# Shaping a nanobody against a bacterial cytoskeletal protein

The target, a polymer-forming cytoskeletal protein from bacteria: MQHGAHIGPSVVVKGDVSAREPITIAGRVEGTIDVSGQIVTIESGSQVHADITAAGIVVGGTIKGTLVAEDRIELRGSAEIDGDLTAPRVAVADGAILRGRVDIAGSRKADLARAS

The starting nanobody: QVQLQESGGGLVQPGGSLRLSCTASESIRRLIYMGWYRQISGKERELVARIMGLSTAADYSDSVKGRFTITRDNTKNTVYLQMNSLKRGDTAVYYCNAIIAYSGGRQDIWGQGTQVTVSS

The two are predicted to dock like this:
């Protein structure tokens, strides 16, 4: 039933995490996370000091770094982020804390919604 | 380090078309955007078009919407800017740009620029 990799709550990674499958992070990561074409899930209680690139990023834990998602970033109510987000779509649940910029990619081509 | 090489600039009549190319010297890791800025004489450099890393999501300035199209060929580390219905006001130096993520921040990489002149 479970598909993908899992970094458990007691795991500490210092370095680069790279995968081509979904990954769930419940522990601590310092460095970079690159999961091309797949979803990275940052669980509640995790602490991530890393730049993250993925197709989708779901945040329930604590992040310091830059998040870049090809499709979507979703911040759950438990999320705490210090850094910048770039994605075509960003969803923010009530309770999420974000300190940084949100850059919605492709928003400048949306003529019908906003000019400029 | 990654270097950006532009080509395709030149002289064109109003209403004409040009296609700019920008090739990175190697694959760019943690790419956020790749695209084009321009500097019209006497003005500050401004965004023309940019495309998100491995996505089709693109931003255009209002002045070029509907006339310019940015595309990317990931296999060649290259972005293209198709410029149609060119106007005299499009005369500028066009710079290729890549923005990459690192250490919780962003870094710009710039090409040397290519001149586009729209004149009869």
């Amino acid at each position: 039933m479970q598909h993908g990799a899992h970094i458990g709550p007691s795991v500490v990674v210092k370095g680069d995490v790279s995968a081509r499958e979904p990954i769930t992070i419940a522990g601590r990561v310092e460095g970079t996370i690159d999961v091309s074409g797949q979803i990275v899930t940052i669980e509640s209680g995790s602490q991530v000091h890393a730049d993250i690139t993925a197709a989708g990023i779901v945040v329930g834990g604590t992040i310091k770094g830059t998040l870049v998602a090809e499709d979507r970033i979703e911040l759950r109510g438990s999320a705490e982020i210090d850094g910048d987000l770039t994605a075509p779509r960003v969803a923010v649940a009530d309770g999420a804390i974000l300190r940084g910029r949100v850059d919605i990619a492709g928003s400048r081509k949306a003529d019908l919604a906003r000019a400029s | 380090q990654v270097q950006l090489q532009e080509s395709g600039g030149g002289l064109v009549q109003p209403g004409g078309s040009l296609r700019l190319s920008c090739t990175a010297s190697e694959s760019i890791r943690r790419l956020i955007y790749m695209g084009w800025y321009r500097q019209i004489s006497g003005k500050e450099r401004e965004l023309v078009a940019r495309i998100m890393g491995l996505s089709t999501a693109a931003d255009y300035s209002d002045s070029v919407k509907g006339r310019f199209t940015i595309t990317r060929d990931n296999t060649k580390n290259t972005v293209y800017l198709q410029m149609n219905s060119l106007k005299r006001g499009d005369t500028a130096v066009y710079y290729c740009n890549a923005i990459i993520a690192y250490s919780g921040g962003r870094q710009d990489i710039w090409g040397q620029g290519t001149q586009v002149t729209v004149s009869s």

The site spans several target strands and nearby loops. It mixes acidic residues (Asp51, Glu70, Asp103) with small, largely nonpolar surfaces (Val68, Thr86, Pro88, Ala105). All three binding loops of the nanobody, CDR1, CDR2 and CDR3, reach it. Numbering is sequential along each chain and follows no antibody scheme.

Each step adds mutations to the running best and is compared with it. However believable they look, the structures and binding effects here are all computed, not measured.

## The polar contacts and their neighbours

What does p.Asp59Gln + p.Arg106Gly do to the starting design? Predicted binding is sharply reduced. Binder Asp59 originally hydrogen-bonds to the backbone of target Gly106, Ser107 and Arg108, while binder Arg106 hydrogen-bonds to target Thr86 and forms a salt bridge with target Asp103. Removing both charges plausibly weakens these anchors, but the variant has no reliable pose to confirm it.

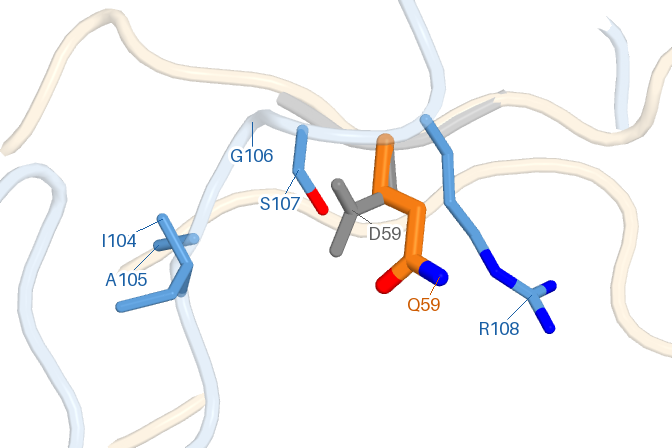
Binder p.Asp59Gln, overlaid on the earlier pose near target Gly106, Ser107 and Arg108, with the old side chain gray, the new one orange and target residues blue. Here and below, any dashes link polar atoms that lie close in one sampled model; only those that persist from model to model count as bonds in the text.

How does p.Asp59Glu + p.Gly105Ser fare? It ranks lower. Glutamate keeps the charge but adds a carbon, which may spoil the fit to the target backbone, and binder Gly105 only grazes target Thr66 to begin with. The new contacts are too uncertain to read.

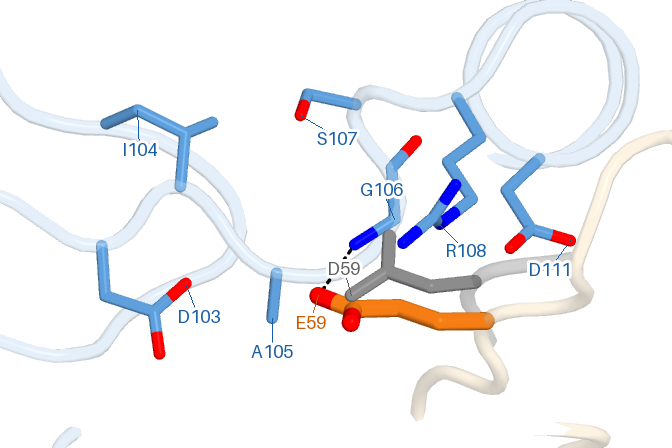
Binder p.Asp59Glu beside the target stretch from Asp103 to Arg108.

What about p.Ile32Leu + p.Tyr102Phe? The pair is predicted to be harmful. Binder Ile32 rests against target Val68 and Thr86, while binder Tyr102 just brushes target Asp51. Altered branching or the missing hydroxyl could be responsible, and without a dependable pose neither can be singled out.

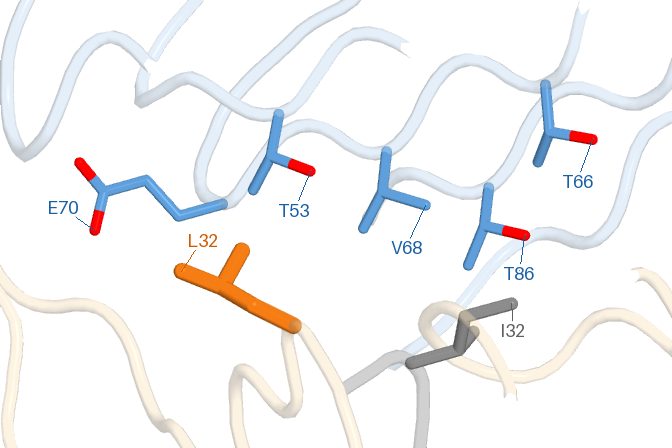
Binder p.Ile32Leu near target Thr66, Val68 and Thr86.

Where does p.Asp59Gly + p.Arg106His land? It ranks below the starting design. Glycine has no side chain to offer the target backbone, and histidine, shorter than arginine and mostly neutral, seems a poor partner for target Asp103. Both ideas are inferences, since the variant's placement is unclear.

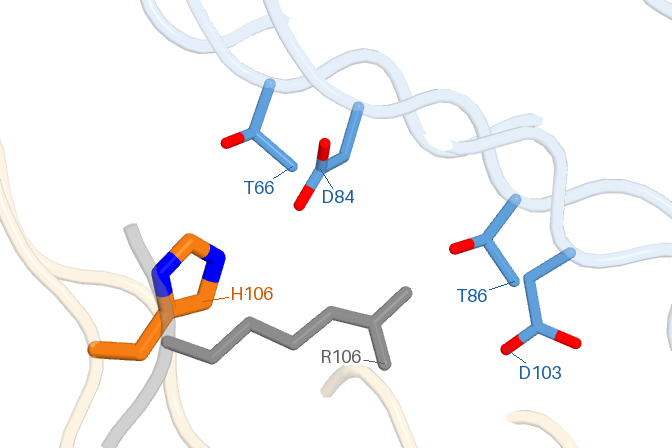
Binder p.Arg106His overlaid on the earlier pose, with target Asp84, Thr86 and Asp103.

What follows from p.Thr56Ile + p.Asp59Ser? Predicted binding is reduced. Binder Thr56 has no lasting contact with the target, so suspicion falls on losing the hydrogen bonds of binder Asp59. Still, no trustworthy pose emerges, and Asp59 has only been changed alongside another residue.

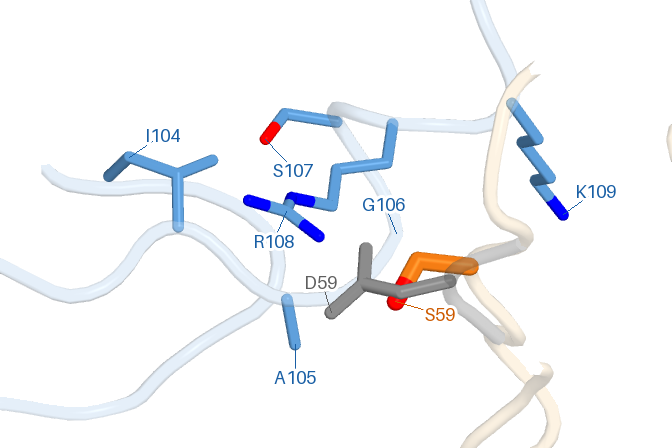
Binder p.Asp59Ser superimposed on the earlier pose, beside target Gly106, Ser107 and Arg108.

## The tip of CDR3

How does the design respond to p.Ala58Thr + p.Gly104Phe? It ranks far lower. Binder Ala58 hardly meets target Gly106, whereas the backbone of binder Gly104 hydrogen-bonds to target Asp51. A disturbed CDR3 tip is conceivable, but the variant cannot be placed with confidence, so nothing shows that the ring's size is at fault.

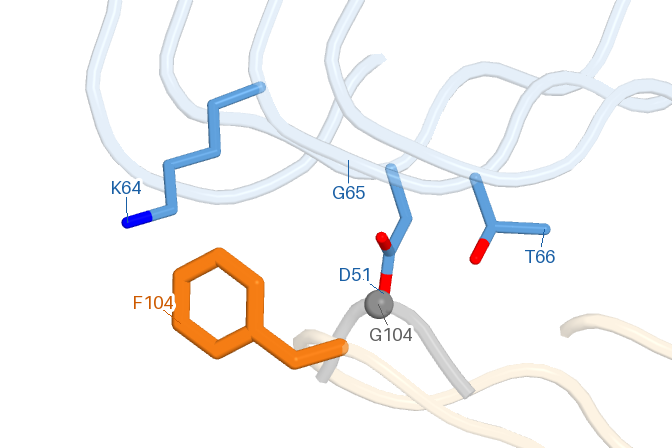
Binder p.Gly104Phe near target Asp51, Lys64, Gly65 and Thr66.

What does p.Ser103Arg do alone? It is predicted to be helpful and becomes the running best. Binder residue 103 keeps its backbone hydrogen bond to target Asp51, while binder Asp59 stops packing against target Arg108. A positive charge may suit the acidic surroundings, but no new salt bridge appears, and the contacts do not explain the gain.

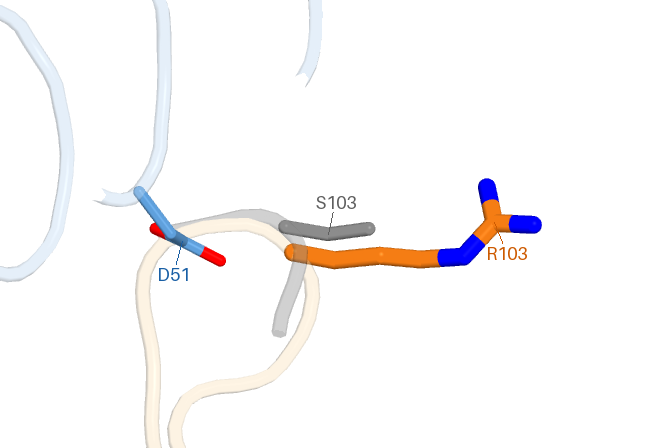
Binder p.Ser103Arg next to target Asp51.

## CDR2 and the target's acidic residues

What comes of p.Arg50Gln + p.Ser55Arg? Predicted binding is reduced. In the running best, binder Arg50 forms a salt bridge with target Asp103, and binder Ser55 lies against target Glu70. Neutral glutamine cannot keep that bridge, and arginine may crowd the serine's spot, though the resulting geometry is unresolved.

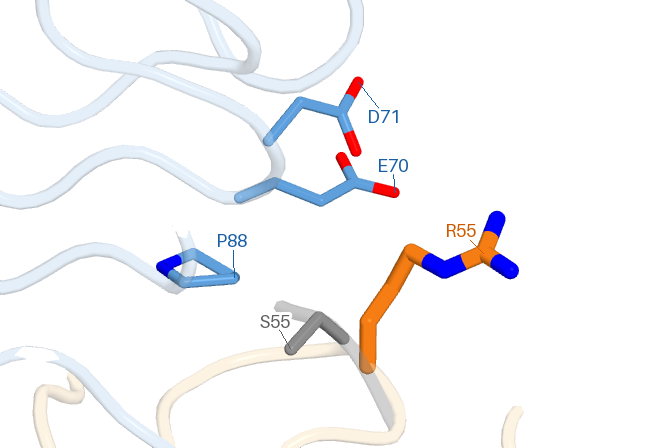
Binder p.Ser55Arg laid over the earlier pose, near target Glu70, Asp71 and Pro88.

And p.Leu54Arg + p.Ala58Thr? The pair is predicted to be harmless, with no clear gain, and is not kept. Binder Leu54 touches target Thr53 and Glu70; arginine keeps the Glu70 contact and forms a salt bridge with target Asp34. Binder Thr58 stays peripheral, and binder Ala57 loses touch with target Pro88. The new bridge and the lost packing may cancel out.

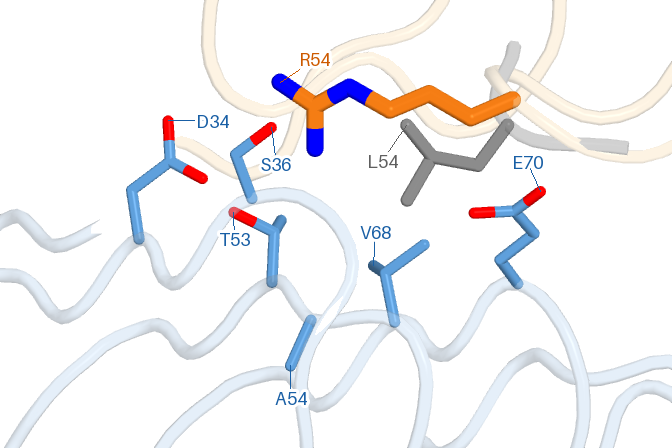
Binder p.Leu54Arg among target Asp34, Thr53 and Glu70.

## Along CDR3

What is the effect of p.Ile99Glu + p.Gln107Lys? Predicted binding is improved, and both mutations carry forward. Neither binder position contacts the target steadily, before or after, so the interface offers no explanation. Opposite charges on the two flanks of CDR3 might steady the loop, but that is conjecture.

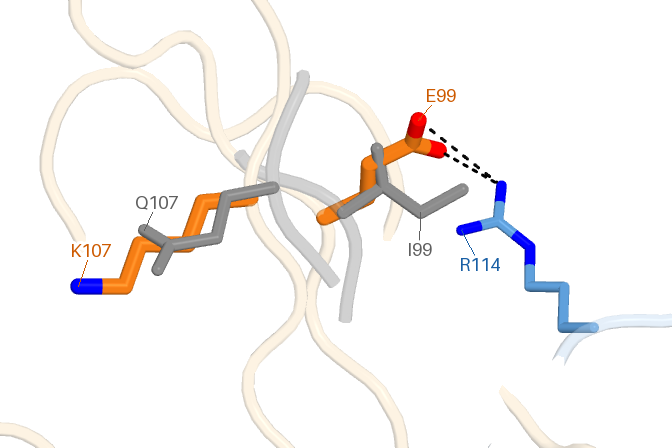
Binder p.Ile99Glu + p.Gln107Lys, shown with target Arg114.

How does p.Gly105Ser do by itself? Predicted binding is essentially unchanged, and the running best keeps glycine. Either residue only skims target Thr66. This suggests that p.Asp59Glu was the costly half of the earlier pair, although the background has since changed.

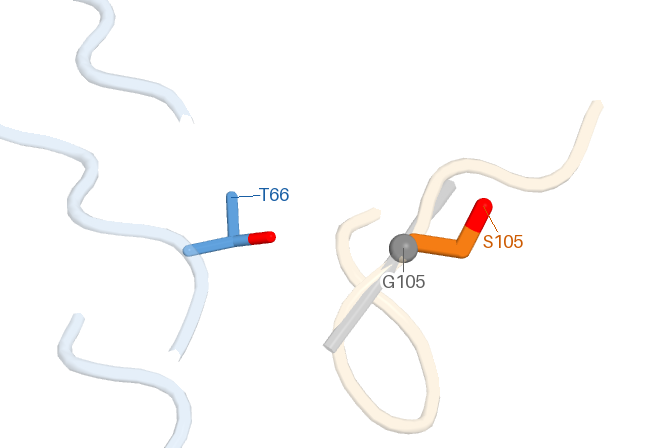
Binder p.Gly105Ser beside target Thr66.

What happens with p.Ala57Ser + p.Gly105Ala? The variant ranks lower. Binder Ala57 sits against target Pro88 and Ala105, but serine retains only the Ala105 contact, and the salt bridge from binder Arg50 to target Asp103 disappears. The binder's new Ala105 remains marginal at target Thr66. A polar hydroxyl at 57 may suit its nonpolar patch poorly, though the two mutations are not separated.

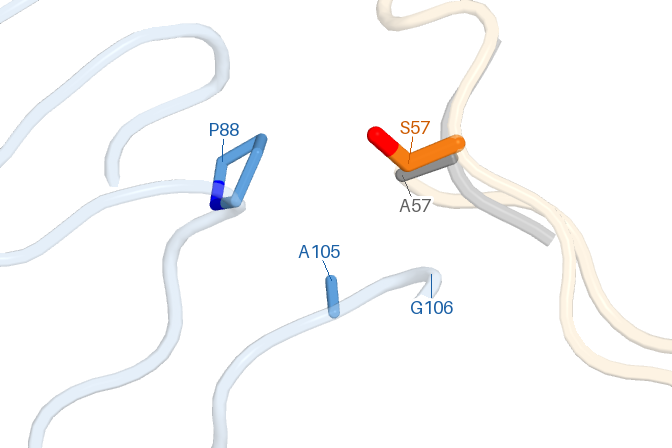
Binder p.Ala57Ser facing target Pro88, Ala105 and Gly106.

Where does p.Arg106Ser leave the design? It is predicted to be very harmful. Binder Arg106 hydrogen-bonds to target Thr86 in the running best, and the variant has no well-defined pose. This lone mutation shows that the position matters to the prediction, probably for the reach or positive charge that glycine and histidine also largely lack.

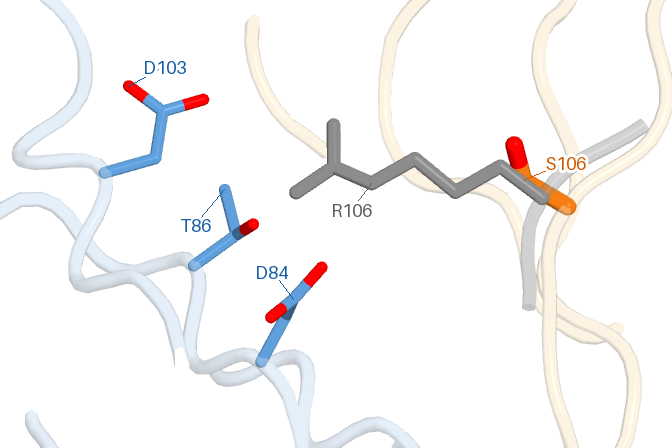
Binder p.Arg106Ser placed on the earlier pose, with target Asp84, Thr86 and Asp103.

What does p.Gly104Tyr + p.Gly105Ser bring? It ranks higher and becomes the running best. Binder Gly104 makes backbone hydrogen bonds to target Asp51 and Thr66. Tyrosine keeps the Asp51 bond, lies against target His49, Ala50 and Gly65, and hydrogen-bonds to the His49 backbone, while the backbone of binder Ser105 takes over the Thr66 bond. Elsewhere, binder Met52 leaves target Ala69, and binder Asp62 nears the like-charged target Asp111.

Since Ser105 alone makes little difference, tyrosine probably drives the gain, perhaps with serine's help. Its hydroxyl might explain the contrast with phenylalanine, which also came with a different partner mutation and background.

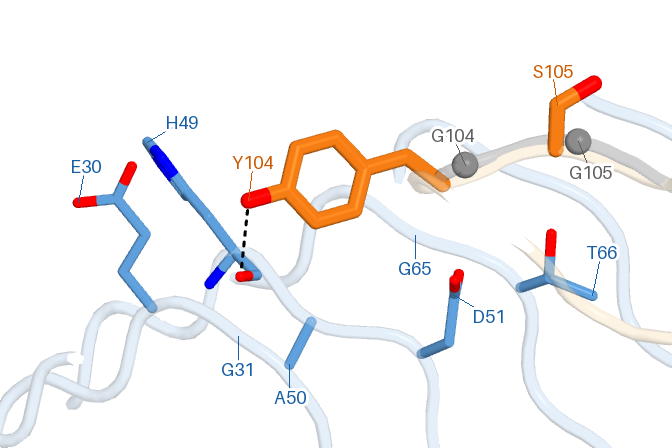
Binder p.Gly104Tyr + p.Gly105Ser with target His49, Ala50, Asp51, Gly65 and Thr66.

## The Pro88 patch and the surrounding strands

How does p.Arg30Gly + p.Met52Leu compare? The pair is predicted to be helpful and is kept. Binder Arg30 rests on target Thr32, whereas glycine scarcely reaches target Thr53. Neighbouring binder Arg29 now packs against target Asp16 and hydrogen-bonds to target Ser18 and the Val17 backbone, perhaps because glycine frees the loop.

At binder position 52, leucine keeps methionine's contacts with target Ala87, Pro88 and Ala105 and trades Thr86 for Glu70. Binder Leu54 loses its Glu70 contact, and binder Asp62 moves clear of target Asp111. Either mutation could account for the gain.

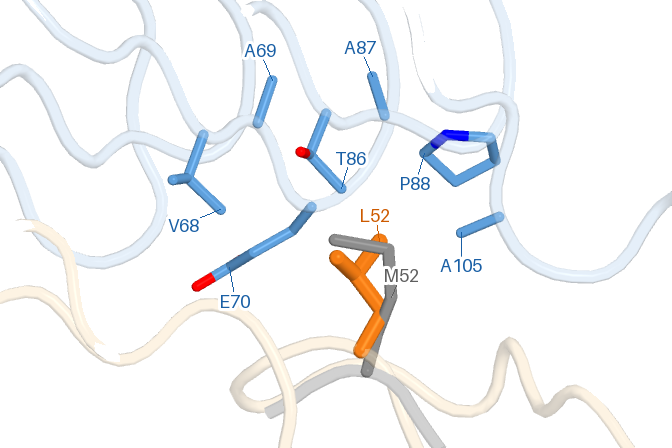
Binder p.Met52Leu amid target Glu70, Thr86, Ala87, Pro88 and Ala105.

What about p.Ala57Val + p.Arg106Lys? Predicted binding is improved, and both join the running best. Binder Ala57 by now touches only target Ala105, and the larger valine reaches Pro88 too. Binder Arg106 has come to pair with target Asp84, close to the like-charged target Arg101. Lysine keeps that salt bridge without the close approach and packs against target Thr66 and Asp84. The backbone of binder Leu54 also gains a hydrogen bond to target Glu70. Fuller packing and less repulsion may both contribute.

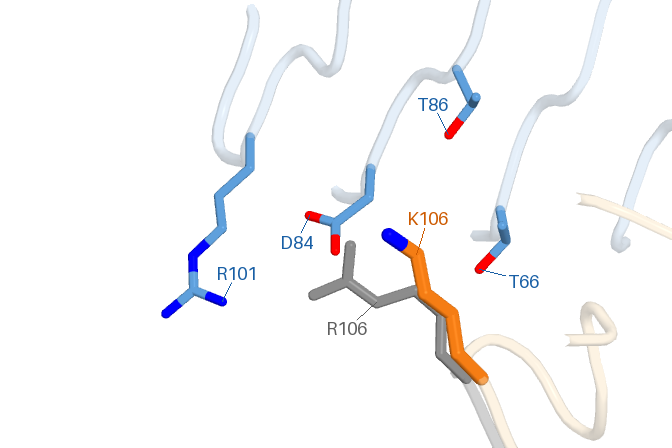
Binder p.Arg106Lys with target Thr66, Asp84, Thr86 and Arg101.

How does p.Val57His + p.Arg103Phe turn out? It ranks lower and is dropped. At binder position 57, histidine keeps target Pro88 but loses Ala105, while binder Phe103 preserves the backbone bond to target Asp51. The bulkier, more polar ring at 57 may fit less well, though losing the charge at 103 could also count.

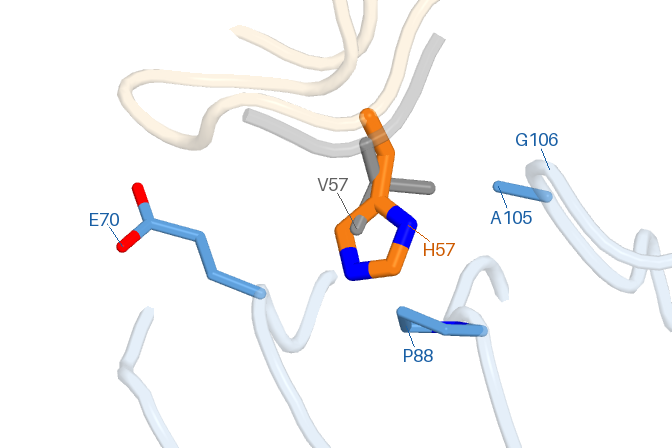
Binder p.Val57His near target Glu70, Pro88 and Ala105.

What does the reversal p.Arg103Ser do? Predicted binding is about the same, so arginine stays. The backbone bond to target Asp51 persists, and binder Lys106 moves close to target Arg101. Arginine's earlier advantage seems to depend on the rest of the sequence.

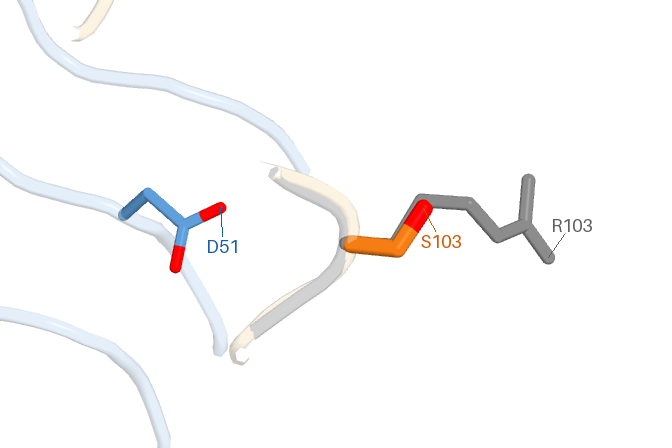
Binder p.Arg103Ser alongside target Asp51.

## The whole interface

The best design overall carries p.Arg30Gly + p.Met52Leu + p.Ala57Val + p.Ile99Glu + p.Ser103Arg + p.Gly104Tyr + p.Gly105Ser + p.Arg106Lys + p.Gln107Lys. It ranks far higher than the start, and its interface is predicted with confidence.

Its sequence: QVQLQESGGGLVQPGGSLRLSCTASESIRGLIYMGWYRQISGKERELVARILGLSTVADYSDSVKGRFTITRDNTKNTVYLQMNSLKRGDTAVYYCNAEIAYRYSKKDIWGQGTQVTVSS

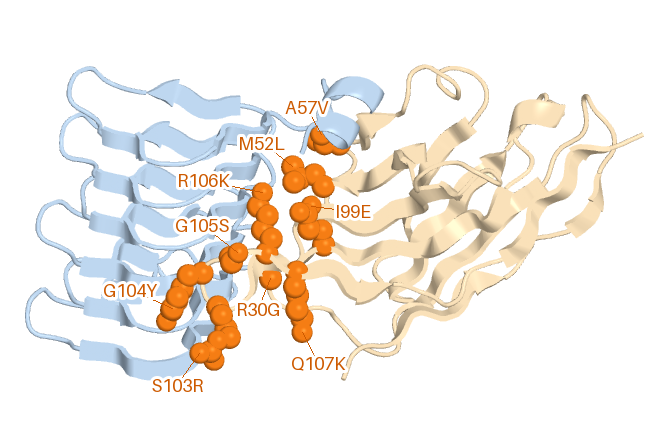
The final complex, with the target pale blue, the binder pale orange and side chains that differ from the start as orange spheres.

## What this target wants from a binder

In CDR3, the predictions favor a binder backbone that hydrogen-bonds to target Asp51 and Thr66, with Tyr104, accompanied by Ser105, covering target His49, Ala50 and Gly65. Binder position 106 calls for a long, positive side chain, here lysine paired with target Asp84. Position 103 binds through its backbone and ultimately accepts serine or arginine. Binder Glu99 and Lys107 are favored as a pair despite having no steady target contact.

Around target Pro88 and Ala105, the favored binder residues are aliphatic, Leu52 and Val57. Binder Ile32 and Tyr33 pack around target Thr86, while binder Tyr33 and Arg50 supply polar partners for target Asp103. At the edges, binder Asp59 bonds to the backbone of target Gly106, and binder Arg29, next to Gly30, reaches target Ser18, Thr32 and Asp34.

The clearest thing to avoid is a short, neutral residue at binder position 106. On weaker evidence from paired mutations, the predictions also disfavor replacing binder Asp59 or Arg50, or putting serine or histidine at 57.